# Interface edits in a nanobody designed against a sigma70 factor

A tryptophan on one of the target's helices marked the site, with nonpolar side chains and a cluster of charged residues close by. The target was the RNA polymerase sigma70 factor from Streptomycetaceae, possibly a single domain of it, and the binder was a nanobody (VHH). All structures and outcomes described here came from computation, and none was measured at the bench.

Target sequence: MLVRRHGPVLLRLAEQLLGSAAEAEDAVQEALVSAWRRLPEFRREAAFGSWMYRIVTNRCLNVLRARRPLTPLEAVAEPAAPESTASPERAAVTGAAVHALHEALSGLSPEQRACWVLREFHDLSYEDIAKTVGISQQAVRGRIFRARRALTEAMAAWR

Starting nanobody: DVQLVESGGGLVQPGGSLRLSCAASGFTSSISKMGWFRQAPGKEREFIGAILIEIGLIFYAVSEKGRFTISRDNSKNTLYLQMNSLRPEDTAVYYCAAQLSFDSSSEPADYWGQGTLVTVSS

The predicted pose of the binder on its target:
Amino acid sequence: MLVRRHGPVLLRLAEQLLGSAAEAEDAVQEALVSAWRRLPEFRREAAFGSWMYRIVTNRCLNVLRARRPLTPLEAVAEPAAPESTASPERAAVTGAAVHALHEALSGLSPEQRACWVLREFHDLSYEDIAKTVGISQQAVRGRIFRARRALTEAMAAWR
Amino acid sequence: DVQLVESGGGLVQPGGSLRLSCAASGFTSSISKMGWFRQAPGKEREFIGAILIEIGLIFYAVSEKGRFTISRDNSKNTLYLQMNSLRPEDTAVYYCAAQLSFDSSSEPADYWGQGTLVTVSS
């Protein structure tokens, strides 16, 4: 089933964009419902993944654009880490770094965050990111450049 | 010139371990991301994990379940992949890849190694 094949990746994308597991599940579920209702006759399964990336990303961007700045107490919300067989040291360091990354990402504009996440974590080309976010390729380049500079500075302690 | 050279592949029994190395040389620009991929016979190339060097963040494919660990030796510009609890389905050619840092106007160039074969068989 196409949803089962792509579901985990789409959820991870939404979590990376929104920084909240609960909001990410809601956004993906709403995106899947929207896709179901707008796709009575989808003919090419090979394009389904890319199409869903666009729908999920745009839903997340709408959530981010409507979002008000978090208070310090709410900004500390951390998603529950799943149980893992990875080494305890690796898991502990990863958790702190992930929290720091989510905080740093909250300082980016929604488009900067989306472009950076799609490029760095999902390896979309600049052309595909442009189509996904709905901006020019040149705008994608600028947003990624600025996001990288901001994150490098914000994450300096974790290098 | 720019080179990525993988090493450490070979034949190993199920349940065994291997450590792959990727030595980067000839880079005049900073490397921004390094990662590991694999390609089993007849399958598409599969992402394993990567490090974002500028921020020190390591991340893995959603499908990865903690048997593989990525690390980097900053002093030697070498990326490692520690593979534990190996299974026959881990048999593949393992590739190292790198992206260079770039100015704001260009897409980063991707560089690939030649690959190293890992065979997991009794």

Residues were numbered sequentially along each chain, not by an antibody scheme. In the starting model, L52, I55, L57 and F59 of the binder's CDR2 loop covered a patch formed by target W116, F121, L151 and M155. K33 in CDR1 formed salt bridges with target E120 and D123, while CDR3 lay against target R119, Y126 and R148. Framework residues Y60 and V62 reached target P8, R12 and R90. Each round edited the current lead, meaning the best design up to that point, and was compared with it.

## CDR3 near target F145 and CDR2 near target W116

Round 1 introduced S104Y, which was predicted to be neutral. The CDR3 serine had only grazed target R141, and the tyrosine merely brushed R141 and F145. An aromatic ring generally contributes by burying its surface, and this one appeared to bury little. The starting design remained the current lead.

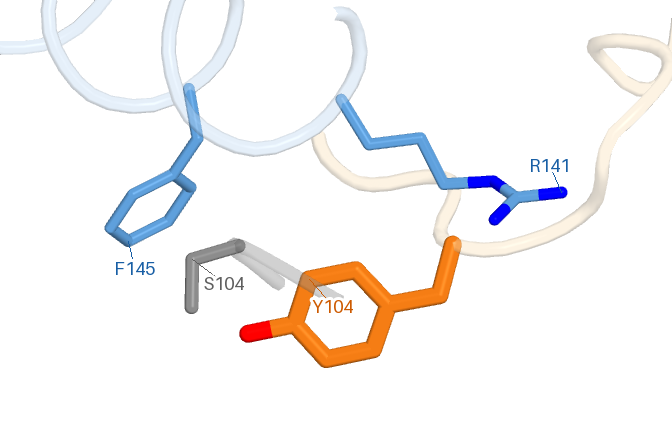
S104Y with the old binder laid onto the new pose, showing the old side chain in gray, the new one in orange and target R141 and F145 in blue. The close-ups each come from a single predicted structure, whose polar contacts are dashed; the text follows the consensus of the predictions, so the two can differ.

In round 2, I55M left the modelled interface about as good as before and was not retained. The pose shifted, but methionine at this CDR2 position rested on the same target residues as isoleucine: W116, L151 and M155. The patch seemed to accept either a branched or a flexible nonpolar side chain of roughly this size.

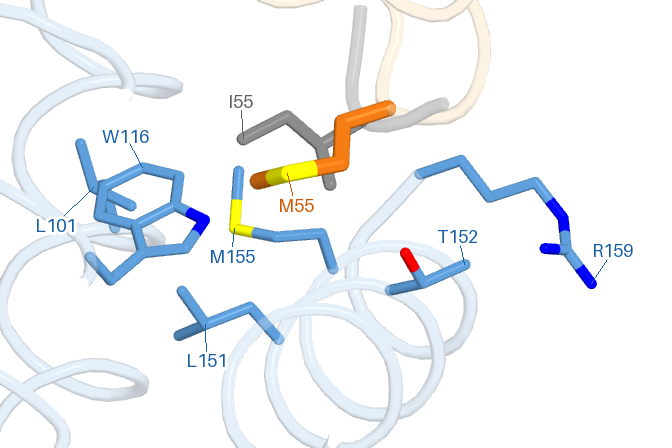
I55M among target L101, W116, L151, T152, M155 and R159.

The calculation favored D103E in round 3. The CDR3 aspartate had made only glancing contact with target F145, whereas the glutamate, in a shifted pose, formed a hydrogen bond from its backbone to target R119. Binder S105 gained a backbone hydrogen bond to R119 as well, S104 settled against target Y126, and I55 reached target T152, although F102 lost its packing on target R148. Because the edit preserved the charge and added just one methylene, the benefit probably came from a reseating of the loop. The D103E variant became the current lead.

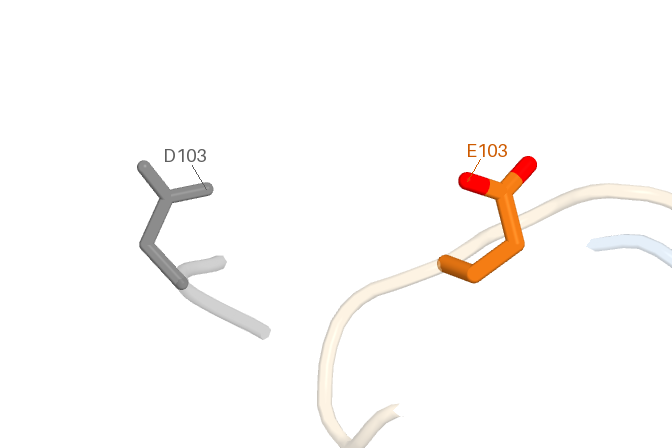
D103E with the old binder laid onto the new pose and no target residue near enough to be drawn.

## CDR2 on the nonpolar patch

Round 4 tested I55S, and the predicted effect was strongly negative. Isoleucine had packed against target W116, L151, T152 and M155, but with serine the binder could not be placed reliably. A small hydroxyl side chain would leave much of that greasy surface uncovered. Together with the tolerance for methionine, this suggested that position 55 needed nonpolar bulk.

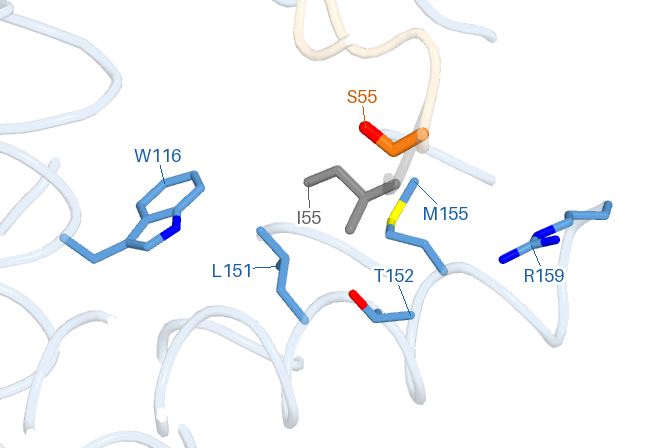
I55S with target W116, L151, T152, M155 and R159.

With F59I in round 5, the modelled interface deteriorated sharply. The binder's phenylalanine had lain against target F121, and the variant yielded no trustworthy pose. Isoleucine is also hydrophobic, so hydrophobicity alone was apparently insufficient here. The reach and flat face of the ring may have been needed to meet the target's own aromatic side chain.

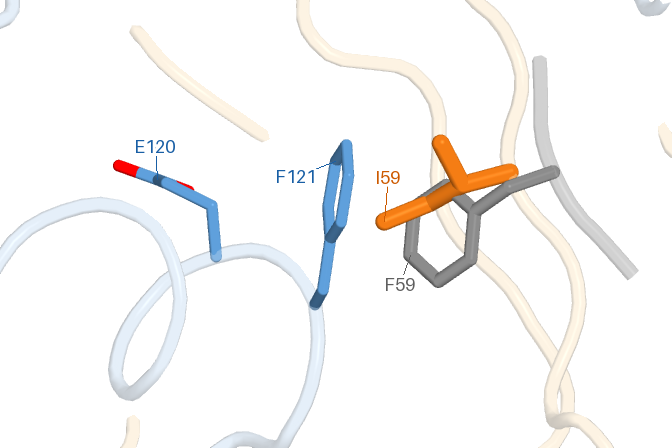
F59I beside target E120 and F121.

Round 6 combined G56V/F59I, a pair that the calculation heavily disfavored. Binder G56 had been in marginal contact with target W158 and R159, and F59 had packed on target F121; after the edits, the placement of the binder was again uncertain. Valine can strain a turn built around glycine, but F59I had already been very damaging alone, so the effect of G56V could not be read. The current lead still carried only D103E.

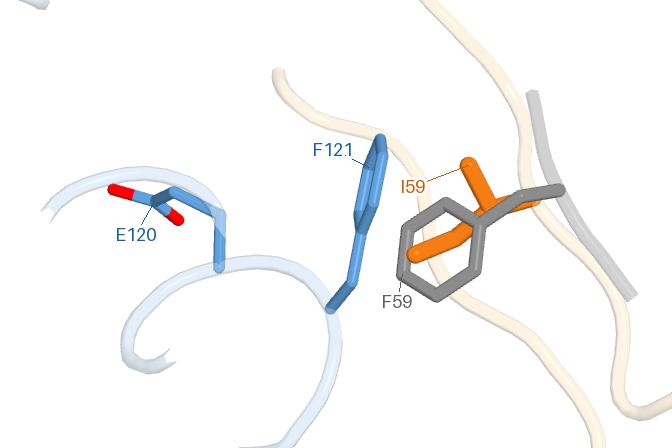
The F59I edit of the G56V/F59I pair, with target E120 and F121.

## Around target R119, E120 and D123

In round 7, Q99R was predicted to be strongly beneficial. The CDR3 glutamine had only skimmed target R119, E120 and D123. Arginine formed a salt bridge with D123, donated a hydrogen bond to the backbone of R119 and packed against that residue. Its long, positively charged side chain plausibly suited this acidic spot well enough to outweigh both the nearby like charge of R119 and the loss of contact between binder I55 and target T152. Q99R joined D103E in the current lead.

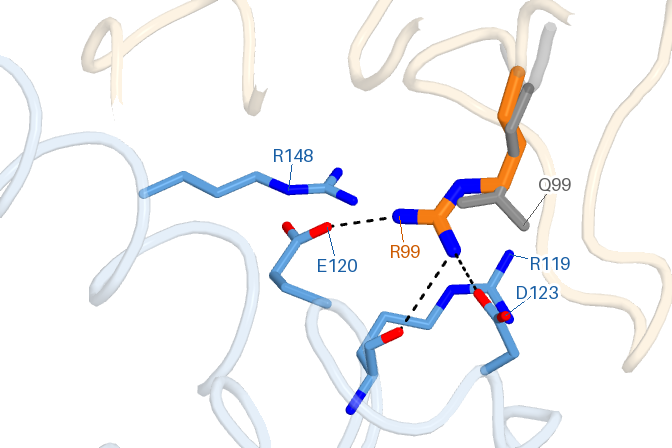
Q99R among target R119, E120, D123 and R148.

K33H, in round 8, was expected to hurt severely. The CDR1 lysine had held a salt bridge with target D123 and a hydrogen bond to the backbone of target E120, while the histidine variant had no dependable pose. Histidine is shorter and mostly uncharged at neutral pH, so it probably could replace neither the reach nor the charge of lysine.

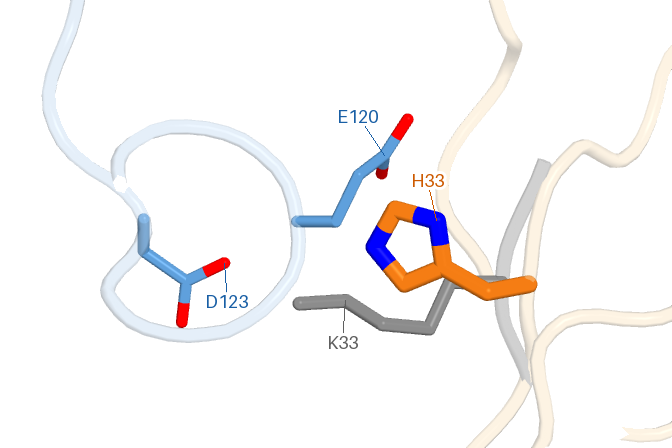
K33H laid onto the earlier design's pose, with target E120 and D123.

Round 9 tried K33D, which was also predicted to be highly deleterious. No reliable complex emerged to compare with the lysine's contacts. In the earlier pose, aspartate would have brought a negative charge toward target E120 and D123, replacing attraction with likely repulsion. Both substitutions pointed to a need for a long cationic side chain, and K33 was kept.

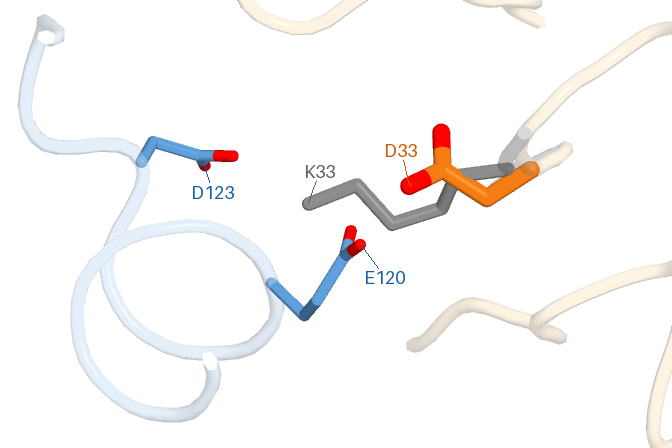
K33D laid onto the earlier design's pose, near target E120 and D123.

In round 10, L52R/S104R had a large negative predicted effect and was set aside. Binder L52 had nestled against target W116, E120 and F121, and S104 had packed on target Y126 and shared a backbone-to-backbone hydrogen bond with it. The double variant could not be positioned with confidence. Burying a charge between two aromatic residues could explain a cost at position 52, but neither arginine was tested alone.

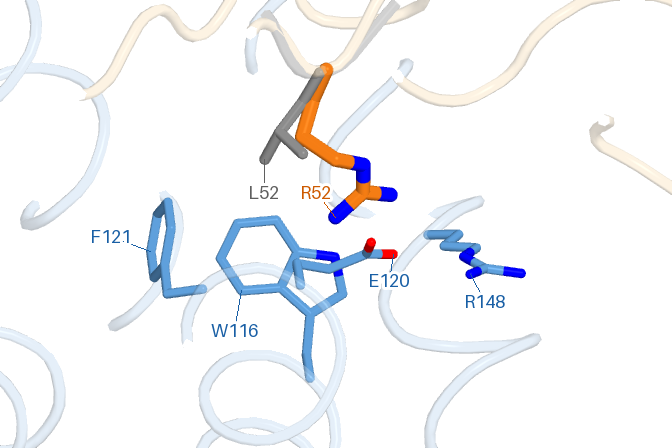
L52R laid onto the earlier design's pose, with target W116, E120, F121 and R148.

## CDR3 along target R119 and Y126

Round 11 made the edits E103V/S105R, and the modelled interface deteriorated greatly. Both original residues had hydrogen-bonded to target R119 through their backbones; in the shifted pose, neither replacement kept a stable contact with the target. Farther away, binder K33 lost its salt bridge with target D123, and V62 came off target P8 and V9. Since the lost bonds at the edited positions involved the main chain, a change in loop shape or placement was a likely cause, though it could not be assigned to either edit.

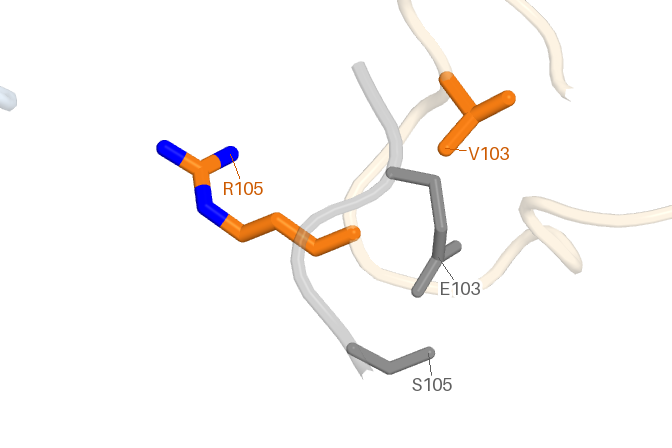
E103V/S105R with the old binder laid onto the new pose and no target residue close enough to appear.

S105D alone was disfavored by the calculation in round 12. Serine's backbone hydrogen bond to target R119 gave way to a faint contact between the aspartate and target R141. Binder E103 and S104 lost their backbone bonds to target R119 and Y126, respectively, and the bridge from K33 to target D123 disappeared. New salt bridges from binder E54 to target R148 and from binder E107 to target R119 evidently did not compensate. The small, neutral serine, which stayed in the current lead, may have helped the loop present its backbone to the target.

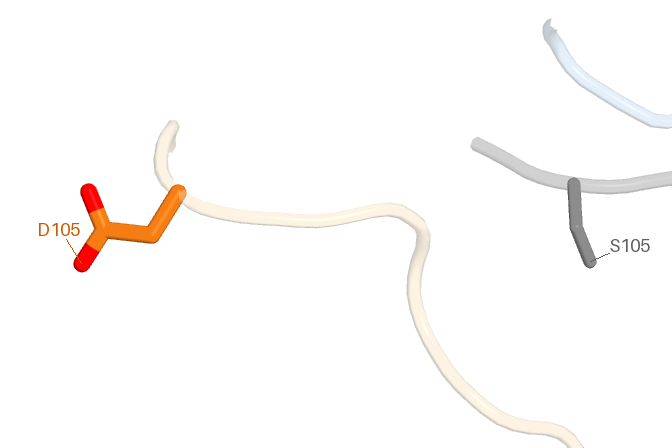
S105D with the old binder laid onto the new pose, where no target residue was within drawing range.

Round 13 paired I55F/S105Y, which was expected to hurt. F55 kept the isoleucine's contacts with target W116, L151 and M155 and added L101. Y105 exchanged the backbone bond to target R119 for packing on target R141, G142 and F145. As the pose shifted, binder E107 engaged target R119 and Y126, but K33, L52 and S101 lost contacts with target D123, E120 and R148, respectively.

The extra packing thus gave no net benefit, and the pair was dropped. Although the two edits could not be separated, all three variants that replaced S105 had lost both its bond to target R119 and the salt bridge from binder K33.

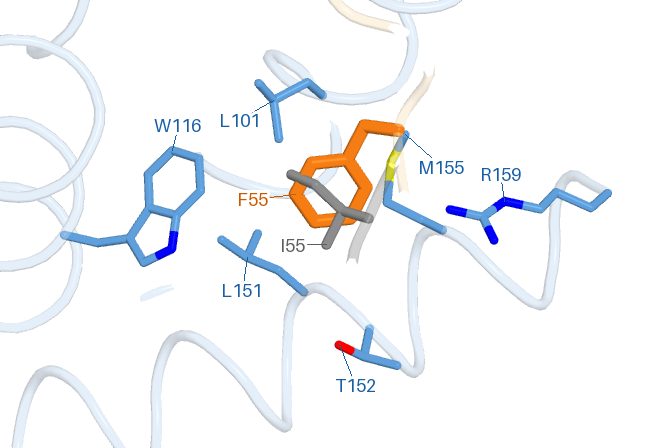
I55F among target L101, W116, L151, T152, M155 and R159.

In round 14, S104V/S106D was predicted to be deleterious. Valine had no persistent target contact, giving up the serine's packing and backbone pairing with target Y126. D106 packed on target S125, where S106 had only lightly touched D123 and S125. Binder E107 gained a backbone bond to target R119 and P108 met target D123, but E103 lost its bond to R119 and R99 its bridge to D123. A β-branched valine might have distorted the loop, or an added acid might have been unwelcome near target D123. Neither edit was carried forward.

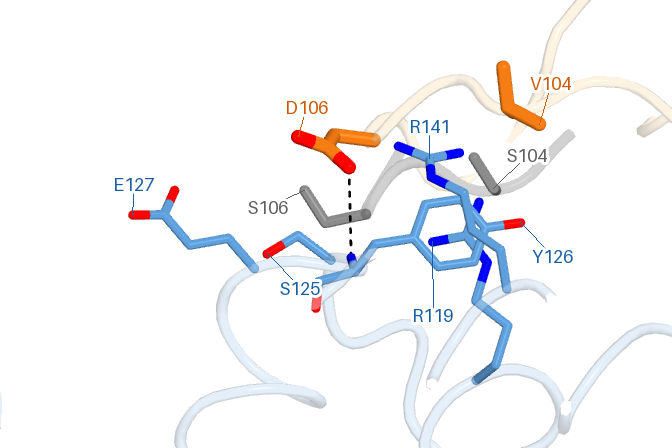
S104V/S106D with the old binder laid onto the new pose, alongside target R119, S125, Y126, E127 and R141.

## The surroundings of target F121 and D123

Round 15 introduced L57Y/A109Y, and the modelled interface improved. In CDR2, leucine had contacted target A97 and F121, and the larger tyrosine extended that coverage to V98 and L101. In CDR3, alanine had made no lasting contact, whereas Y109 packed against target D123 and hydrogen-bonded to it. The pose shifted, and binder E103 gained a salt bridge with target R119 along with a hydrogen bond and packing at target Y126.

In exchange, binder L52 left target F121, R99 lost its bridge to target D123, and S101 lost its backbone bond to target R148. Both tyrosines plausibly filled space that the smaller residues had left open, but neither could be credited separately. The pair was carried into the current lead.

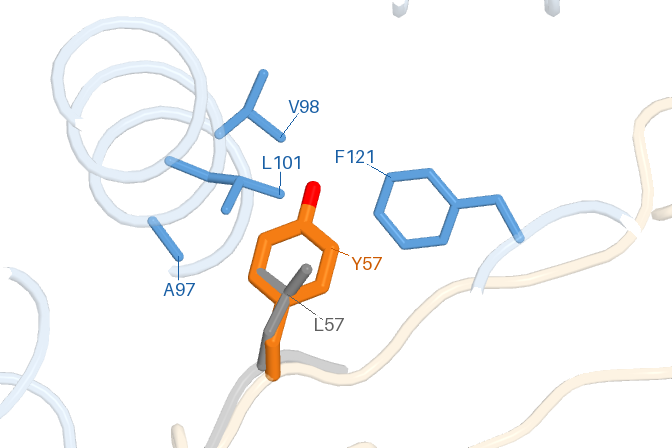
L57Y with target A97, V98, L101 and F121.

## The interface as a whole

The best design overall was L57Y/Q99R/D103E/A109Y. The calculation strongly favored it over the start, and its interface was predicted with confidence.

Final nanobody: DVQLVESGGGLVQPGGSLRLSCAASGFTSSISKMGWFRQAPGKEREFIGAILIEIGYIFYAVSEKGRFTISRDNSKNTLYLQMNSLRPEDTAVYYCAARLSFESSSEPYDYWGQGTLVTVSS

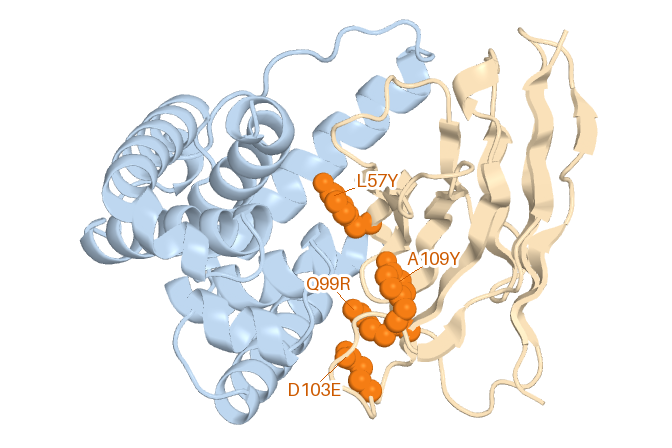
The whole final complex, with the target in pale blue, the binder in pale orange and the side chains that differ from the start as orange spheres.

The predictions favored a binder that covered the target's nonpolar patch around W116, F121, L151 and M155 with CDR2. That meant a medium-sized nonpolar residue such as isoleucine or methionine at binder position 55 and an aromatic ring at 59, with leucine retained at 52. Tyrosines at 57 and 109 were favored as a pair, one widening the nonpolar contact and the other reaching target D123.

Opposite target E120 and D123, the predictions favored long positive side chains at binder positions 33 and 99; in the final model, K33 paired with D123 and R99 with E120. Glutamate was preferred to aspartate at binder position 103, where it ultimately bridged target R119 and R148. The serines at binder positions 104 to 106, a stretch whose backbone met target R119 and Y126, were never improved upon, although tyrosine was tolerated at 104 in the starting design.

The calculations argued against a small polar residue at binder position 55, loss of the ring at 59, loss of the positive charge at 33 and an acid at 105. Less directly, through combined edits, they also argued against a charge at 52 and bulky residues at 105. New contacts generally did not pay when they came at the expense of the K33 salt bridge and the CDR3 backbone bonds to target R119.